Engineer: The target is a salt-stress induced protein from Streptococcus: MMYQTTIKGDKRFHSLSEGYGAPVELFGYTEDGETPMSLVNIALASCVTMCLQSYFAKYQGIEELAIQVDSNYEEGHFTLAIHLPKDLILENEQELLAFVDNYCRVKKLFREDIKVDISLAK

The starting binder is a nanobody: QVKLEESGGGSVQAGGSLRLSCAASGHTFKDVIMGWFRQVPGKEREGVARIDVSLGITWYADSVRDRFTISQDNAKNTVYLQMNSLKLEDTAIYYCTLEYPDSDYEFKWNEVWGQGTQVTVSS

Where do they meet?

Analyst: The site is mostly helical. The binder's CDR1 and CDR2 cover target Lys58, Tyr59 and the stretch from Glu95 to Tyr103. CDR3 shares part of that surface and extends to target Cys47, Met50, Arg105 and the N-terminus. Numbering is sequential along each chain, not by an antibody scheme. All structures here are models, and the binding effects are computed from them, not measured.

Engineer: What does Ile57His/Phe107Trp do to the starting binder?

Analyst: Computed binding goes down sharply. Binder Ile57 originally rests against target Tyr59, Glu95 and Phe99, and binder Phe107 against target Cys47 and Met50. Histidine is more polar and tryptophan bulkier, so either might disturb these largely hydrophobic patches, but there is no reliable pose to show how.

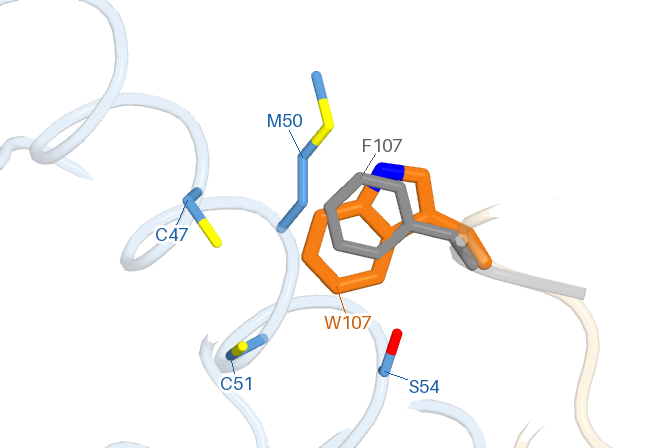
Phe107Trp is shown with the old side chain gray, the new one orange, and target Cys47, Met50, Cys51 and Ser54 blue. In every panel, a dashed line is a polar contact in that particular model; the discussion ignores those that don't recur across predictions.

Engineer: And Ile57Leu/Phe107Ser, at the same positions?

Analyst: That is expected to hurt. Leucine keeps isoleucine's partners, while serine retains target Met50 but loses Cys47. CDR3 also trades contacts with target Met1 for others with Met2 and Tyr3. Less hydrophobic cover from binder position 107 is a plausible cause, though the changes are not separated.

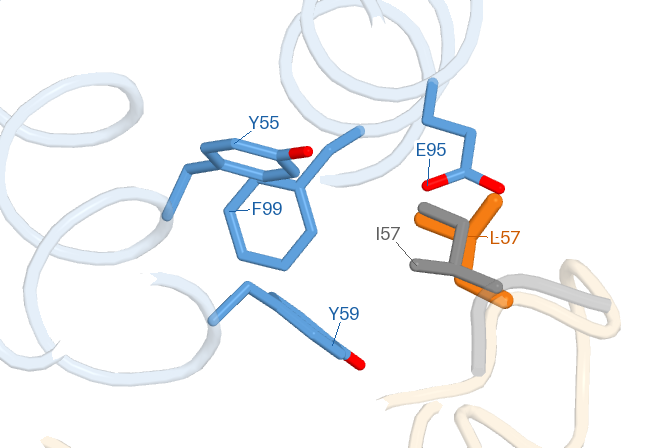
Ile57Leu is shown with target Tyr55, Tyr59, Glu95 and Phe99.

Engineer: How about Ser103Asp/Asp104Glu in CDR3?

Analyst: Computed binding is about unchanged. Binder position 103 keeps its hydrogen bond to target Met1, which runs from backbone to backbone and so may depend little on the side chain. Binder Glu104, like the aspartate before it, only grazes the target's N-terminus.

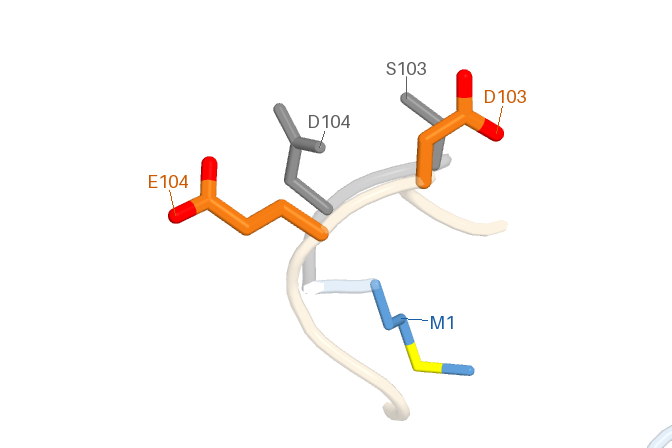
Ser103Asp/Asp104Glu appears beside target Met1.

Engineer: What about Asp31Leu/Ile33Leu in CDR1?

Analyst: This design is expected to be a weaker binder. Its Leu33 still meets target Lys58. Its Leu31 stays against target Tyr103 but cannot make aspartate's hydrogen bond to target Asn102. Binder position 31 may prefer a polar group, although the altered branching at 33 could also matter.

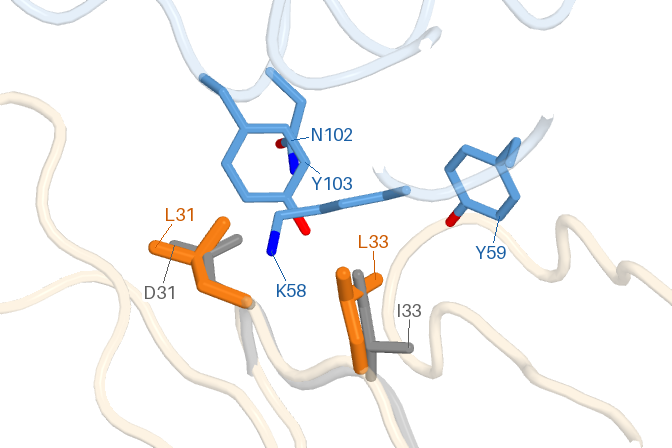
Asp31Leu/Ile33Leu is drawn with target Lys58, Tyr59, Asn102 and Tyr103.

Engineer: How does Arg50Lys/Asp102Glu compare?

Analyst: The predicted effect is roughly neutral. Both charges are preserved, and binder position 50 still just brushes target Lys58. The binder loses hydrogen bonds from position 102 to target Arg105 and from neighbouring residues to target Met1 and Tyr3. New packing of binder Tyr105 on target Tyr3, and binder Phe107 on target Cys51, may compensate.

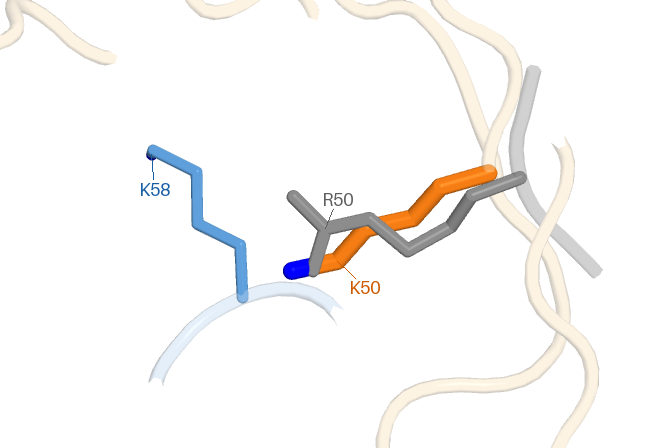
Arg50Lys is shown near target Lys58.

Engineer: What happens with Ile57Phe/Glu106Gln?

Analyst: It is computed to be unfavorable. The phenylalanine keeps target Glu95 and reaches Ala98, but leaves Tyr59 and Phe99. The glutamine bonds to target Tyr3 through backbone and lies against Arg105 instead of Met1, while binder Ser103 loses its bond to target Met1. Either rearrangement could be responsible.

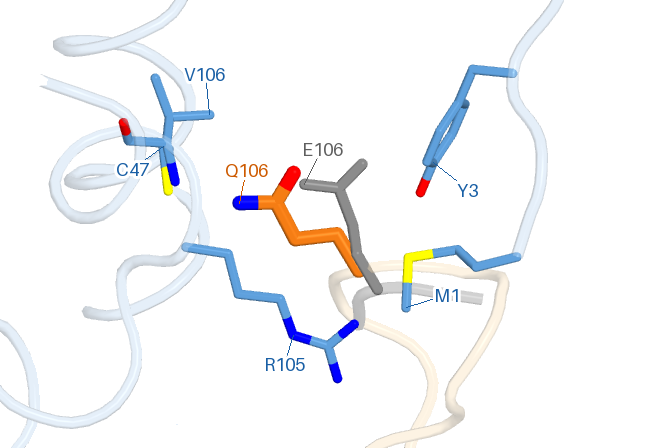
Glu106Gln appears among target Met1, Tyr3, Cys47, Arg105 and Val106.

Engineer: And Asp52Ser/Ile57Met in CDR2?

Analyst: Computed binding stays about level. Serine gives up aspartate's hydrogen bond to target Tyr103, and methionine leaves isoleucine's partners for target Gln94. Among other shifts, binder Asp31 loses its bond to target Asn102, while binder Arg50 gains a salt bridge to target Glu95. The gains and losses seem to cancel.

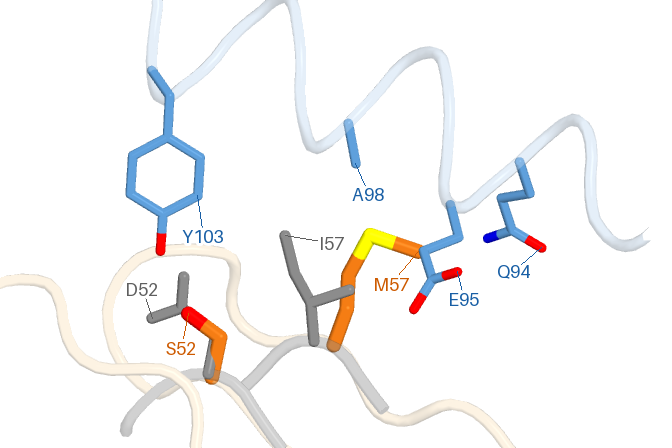
Asp52Ser/Ile57Met is shown with target Gln94, Glu95, Ala98 and Tyr103, the old binder overlaid on the new pose.

Engineer: What does Glu99Arg/Asp102Gln do?

Analyst: The predicted effect is strongly negative, and the binder cannot be placed with confidence. In the current lead, still the starting design, binder Glu99 forms a salt bridge with target Lys58, and binder Asp102 has a backbone hydrogen bond to target Arg105. Arginine would set a positive charge against that lysine, making it the likelier cause.

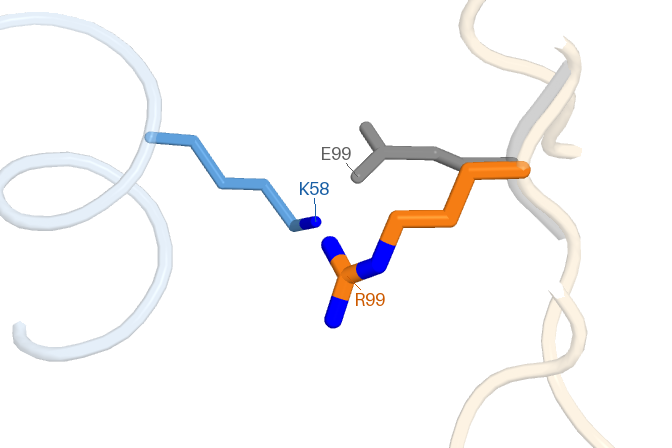
Glu99Arg is drawn by target Lys58, with the variant placed on the earlier design's pose.

Engineer: How does Ile33Phe/Thr58His fare?

Analyst: Computed binding goes down. The phenylalanine keeps target Lys58 and adds Tyr59, Phe99 and Tyr103, while histidine loses threonine's faint contact with target Glu95. Binder Asp31 also loses its bond to target Asn102, and binder Leu55 leaves target Phe99. The larger ring may gain its contacts by displacing its neighbours.

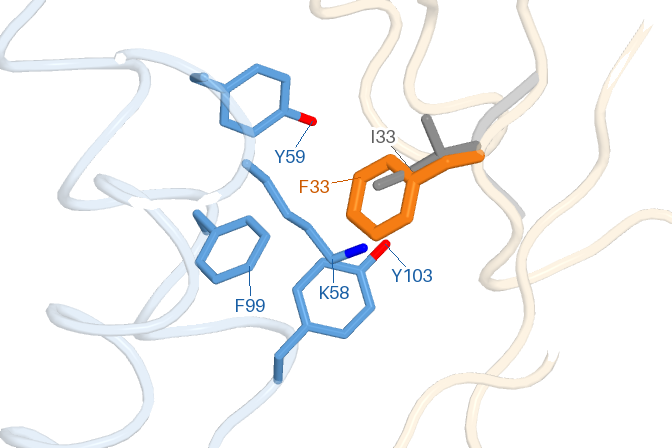
Ile33Phe appears with target Lys58, Tyr59, Phe99 and Tyr103.

Engineer: What about Asp31Ser/Asp104Asn?

Analyst: Little difference in binding is expected. Serine preserves both the hydrogen bond to target Asn102 and the contact with Tyr103, and asparagine only skims the target's N-terminus. Neither negative charge appears necessary.

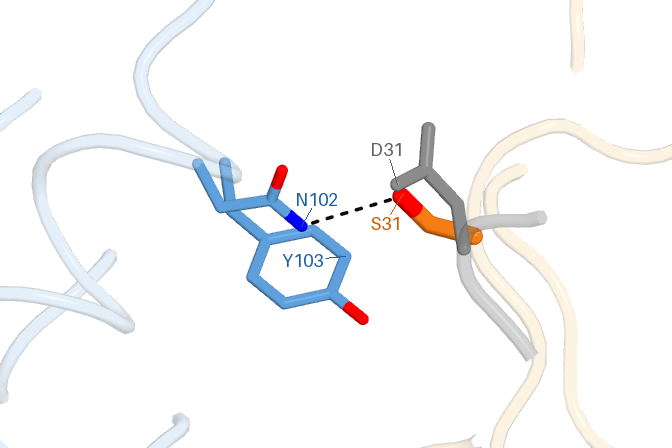
Asp31Ser is shown beside target Asn102 and Tyr103.

Engineer: And Glu99Tyr/Asp102Glu?

Analyst: That is expected to be a much weaker binder, with no dependable pose. Tyrosine cannot replace the salt bridge from binder Glu99 to target Lys58. Since Asp102Glu is tolerated alongside Arg50Lys, even without its bond to target Arg105, the missing charge pair is the probable explanation.

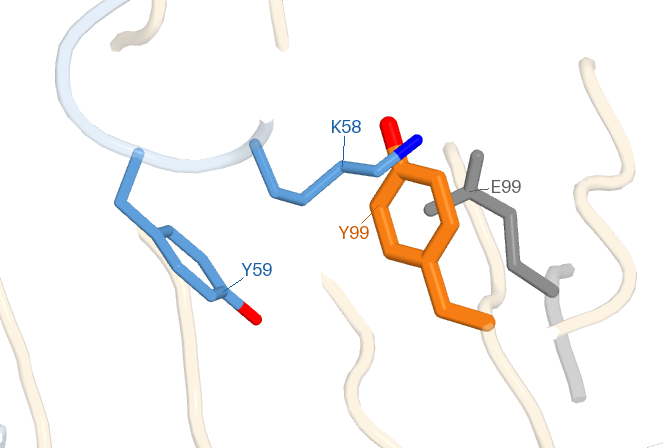
Glu99Tyr is drawn with target Lys58 and Tyr59.

Engineer: What comes of Asp52Gly/Glu106Asp?

Analyst: The pair is expected to hurt. Glycine loses the bond to target Tyr103, while the new aspartate keeps a bond to target Tyr3 and pairs with Arg105. The binder shifts, gaining salt bridges to target Glu95 and Lys108 but losing contacts with Asn102, Lys58 and Phe99. Removing the side chain at binder position 52 may loosen CDR2, though the contacts do not settle this.

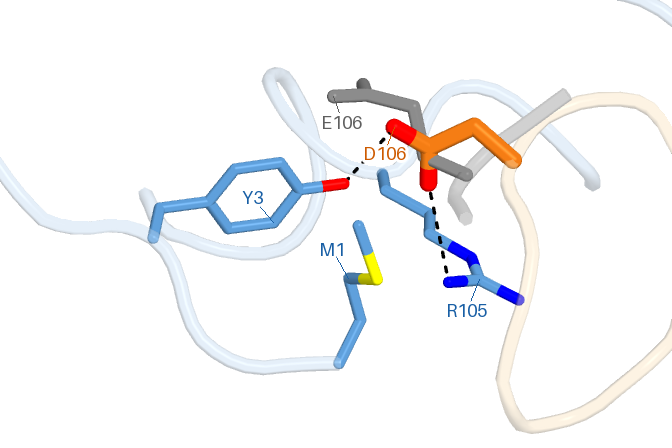
Glu106Asp appears with target Met1, Tyr3 and Arg105.

Engineer: How about Asp31Gln/Asp104Tyr?

Analyst: It is computed to be about neutral. Glutamine stays against target Tyr103 and bonds to the backbone of Asn102. Tyrosine turns a marginal position into one that engages target Met2 and Tyr3, but binder Glu106 loses its own bond to that Tyr3, perhaps offsetting the gain.

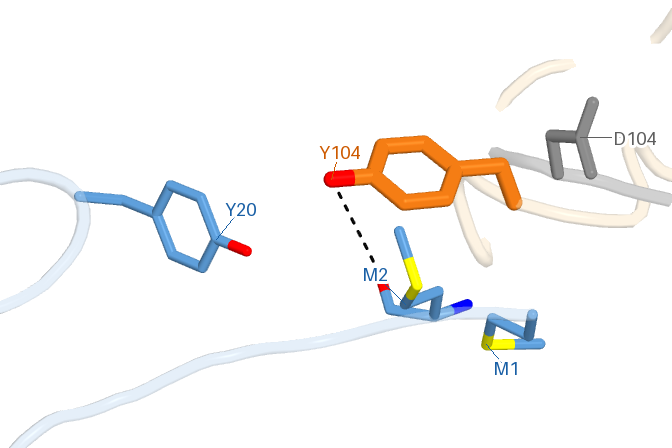
Asp104Tyr is shown near target Met1, Met2 and Tyr20.

Engineer: What does Asp104Asn/Phe107Leu do?

Analyst: Computed binding hardly moves. Leucine holds target Met50 but not Cys47, asparagine meets target Met2, and CDR3 adds backbone bonds to target Arg105. Serine at binder position 107 loses the same cysteine contact in a design predicted to be weaker, so hydrophobic bulk may matter more here than an aromatic ring.

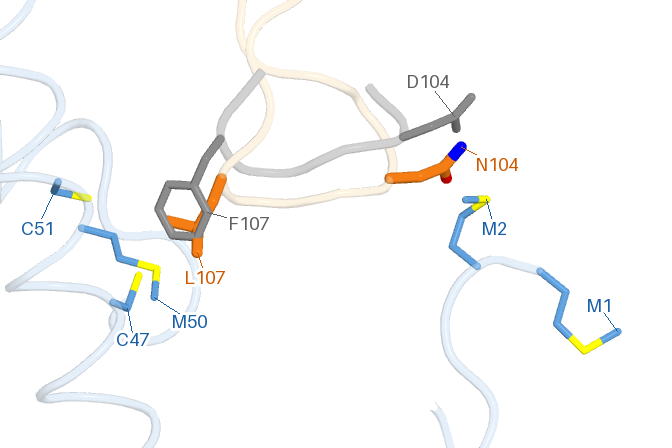
Asp104Asn/Phe107Leu is drawn with target Met1, Met2, Cys47, Met50 and Cys51.

Engineer: And Ser54Thr/Pro101Leu?

Analyst: The predicted effect is positive, and this becomes the current lead. Threonine lightly touches target Asn102, where serine has no lasting contact. Leucine lies against target Tyr103, as proline does. It may cover the ring better or free the loop's backbone, but such similar contacts leave the cause open.

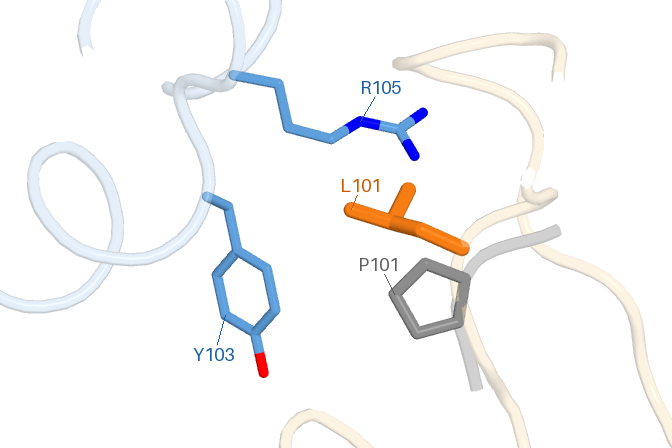
Pro101Leu appears beside target Tyr103 and Arg105.

Engineer: With those carried forward, what about Asp52Ile/Thr54Ile?

Analyst: Computed binding goes up, making this the current lead. Binder Ile52 exchanges a hydrogen bond to target Tyr103 for packing against Ala98, Phe99 and Tyr103, a patch that plausibly suits a hydrocarbon better than a charge. Binder Ile54 still only brushes target Asn102, so Ile52 seems the larger contributor, though it is not isolated. Binder Ile33 moves from target Lys58 onto the same aromatic rings, binder Arg50 pairs with target Glu95, and binder Asp31 loses its contacts.

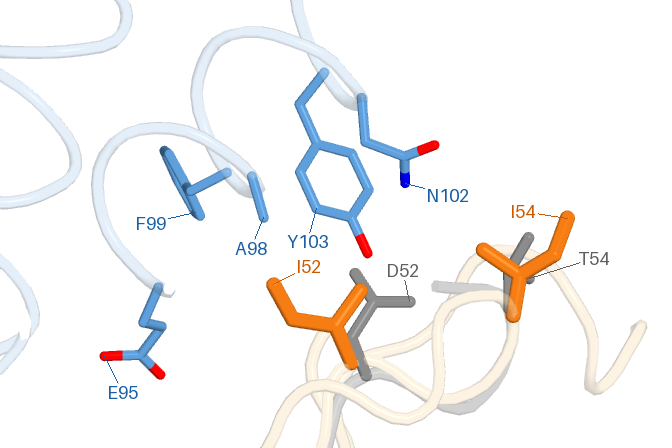
Asp52Ile/Thr54Ile is shown with target Glu95, Ala98, Phe99, Asn102 and Tyr103, the old binder overlaid on the new pose.

Engineer: From that lead, what does Ile52Leu/Trp109Val do?

Analyst: It is computed to be highly unfavorable and yields no trustworthy pose. In the current lead, binder Trp109 spans target Lys58, Phe99 and Tyr103, sharing the rings with binder Ile52. The much smaller valine probably leaves a gap, although leucine's different shape could contribute.

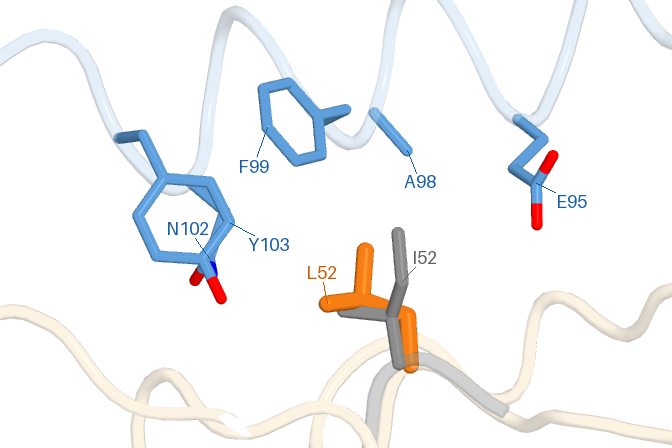
Ile52Leu is drawn with target Glu95, Ala98, Phe99, Asn102 and Tyr103.

Engineer: Which design is best overall?

Analyst: The one carrying Asp52Ile/Ser54Ile/Pro101Leu relative to the start. Its interface is confidently modelled, and it is expected to be a far stronger binder than the original: QVKLEESGGGSVQAGGSLRLSCAASGHTFKDVIMGWFRQVPGKEREGVARIIVILGITWYADSVRDRFTISQDNAKNTVYLQMNSLKLEDTAIYYCTLEYLDSDYEFKWNEVWGQGTQVTVSS

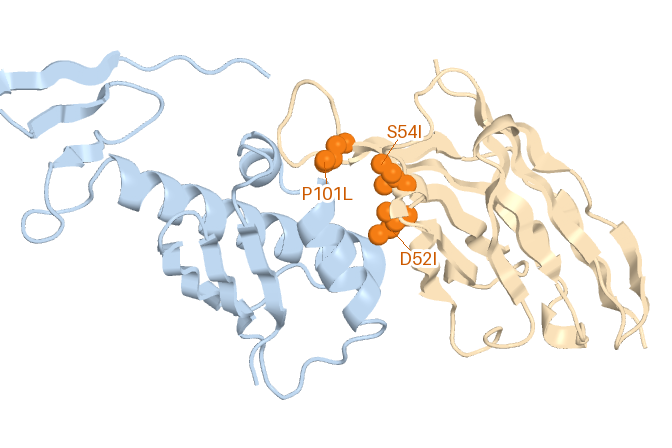
The whole complex shows the target in pale blue, the binder in pale orange, and Asp52Ile/Ser54Ile/Pro101Leu as orange spheres.

Engineer: So what does this target want from a binder?

Analyst: The predictions favor hydrophobic cover around target Ala98, Phe99 and Tyr103, supplied by binder Ile33, Ile52, Leu101 and the large Trp109. Beside that patch, they favor an acid at binder position 99 facing target Lys58, while binder Arg50 pairs with target Glu95. Binder position 107 appears to suit phenylalanine or leucine against target Met50, and binder position 57 isoleucine or methionine. CDR3 holds target Met1, Tyr3 and Arg105 through backbone bonds and its Glu106, with room for variation at binder positions 102 to 104.

Because the changes come in pairs, the cautions are inferences. The predictions argue most against removing the binder's acid at 99, shrinking Trp109, or combining histidine at 57 with tryptophan at 107. They also disfavor designs with phenylalanine at 33 or 57, glycine at 52, serine at 107, or leucines at both 31 and 33. Added hydrophobic bulk is expected to help only where its shape fits the target.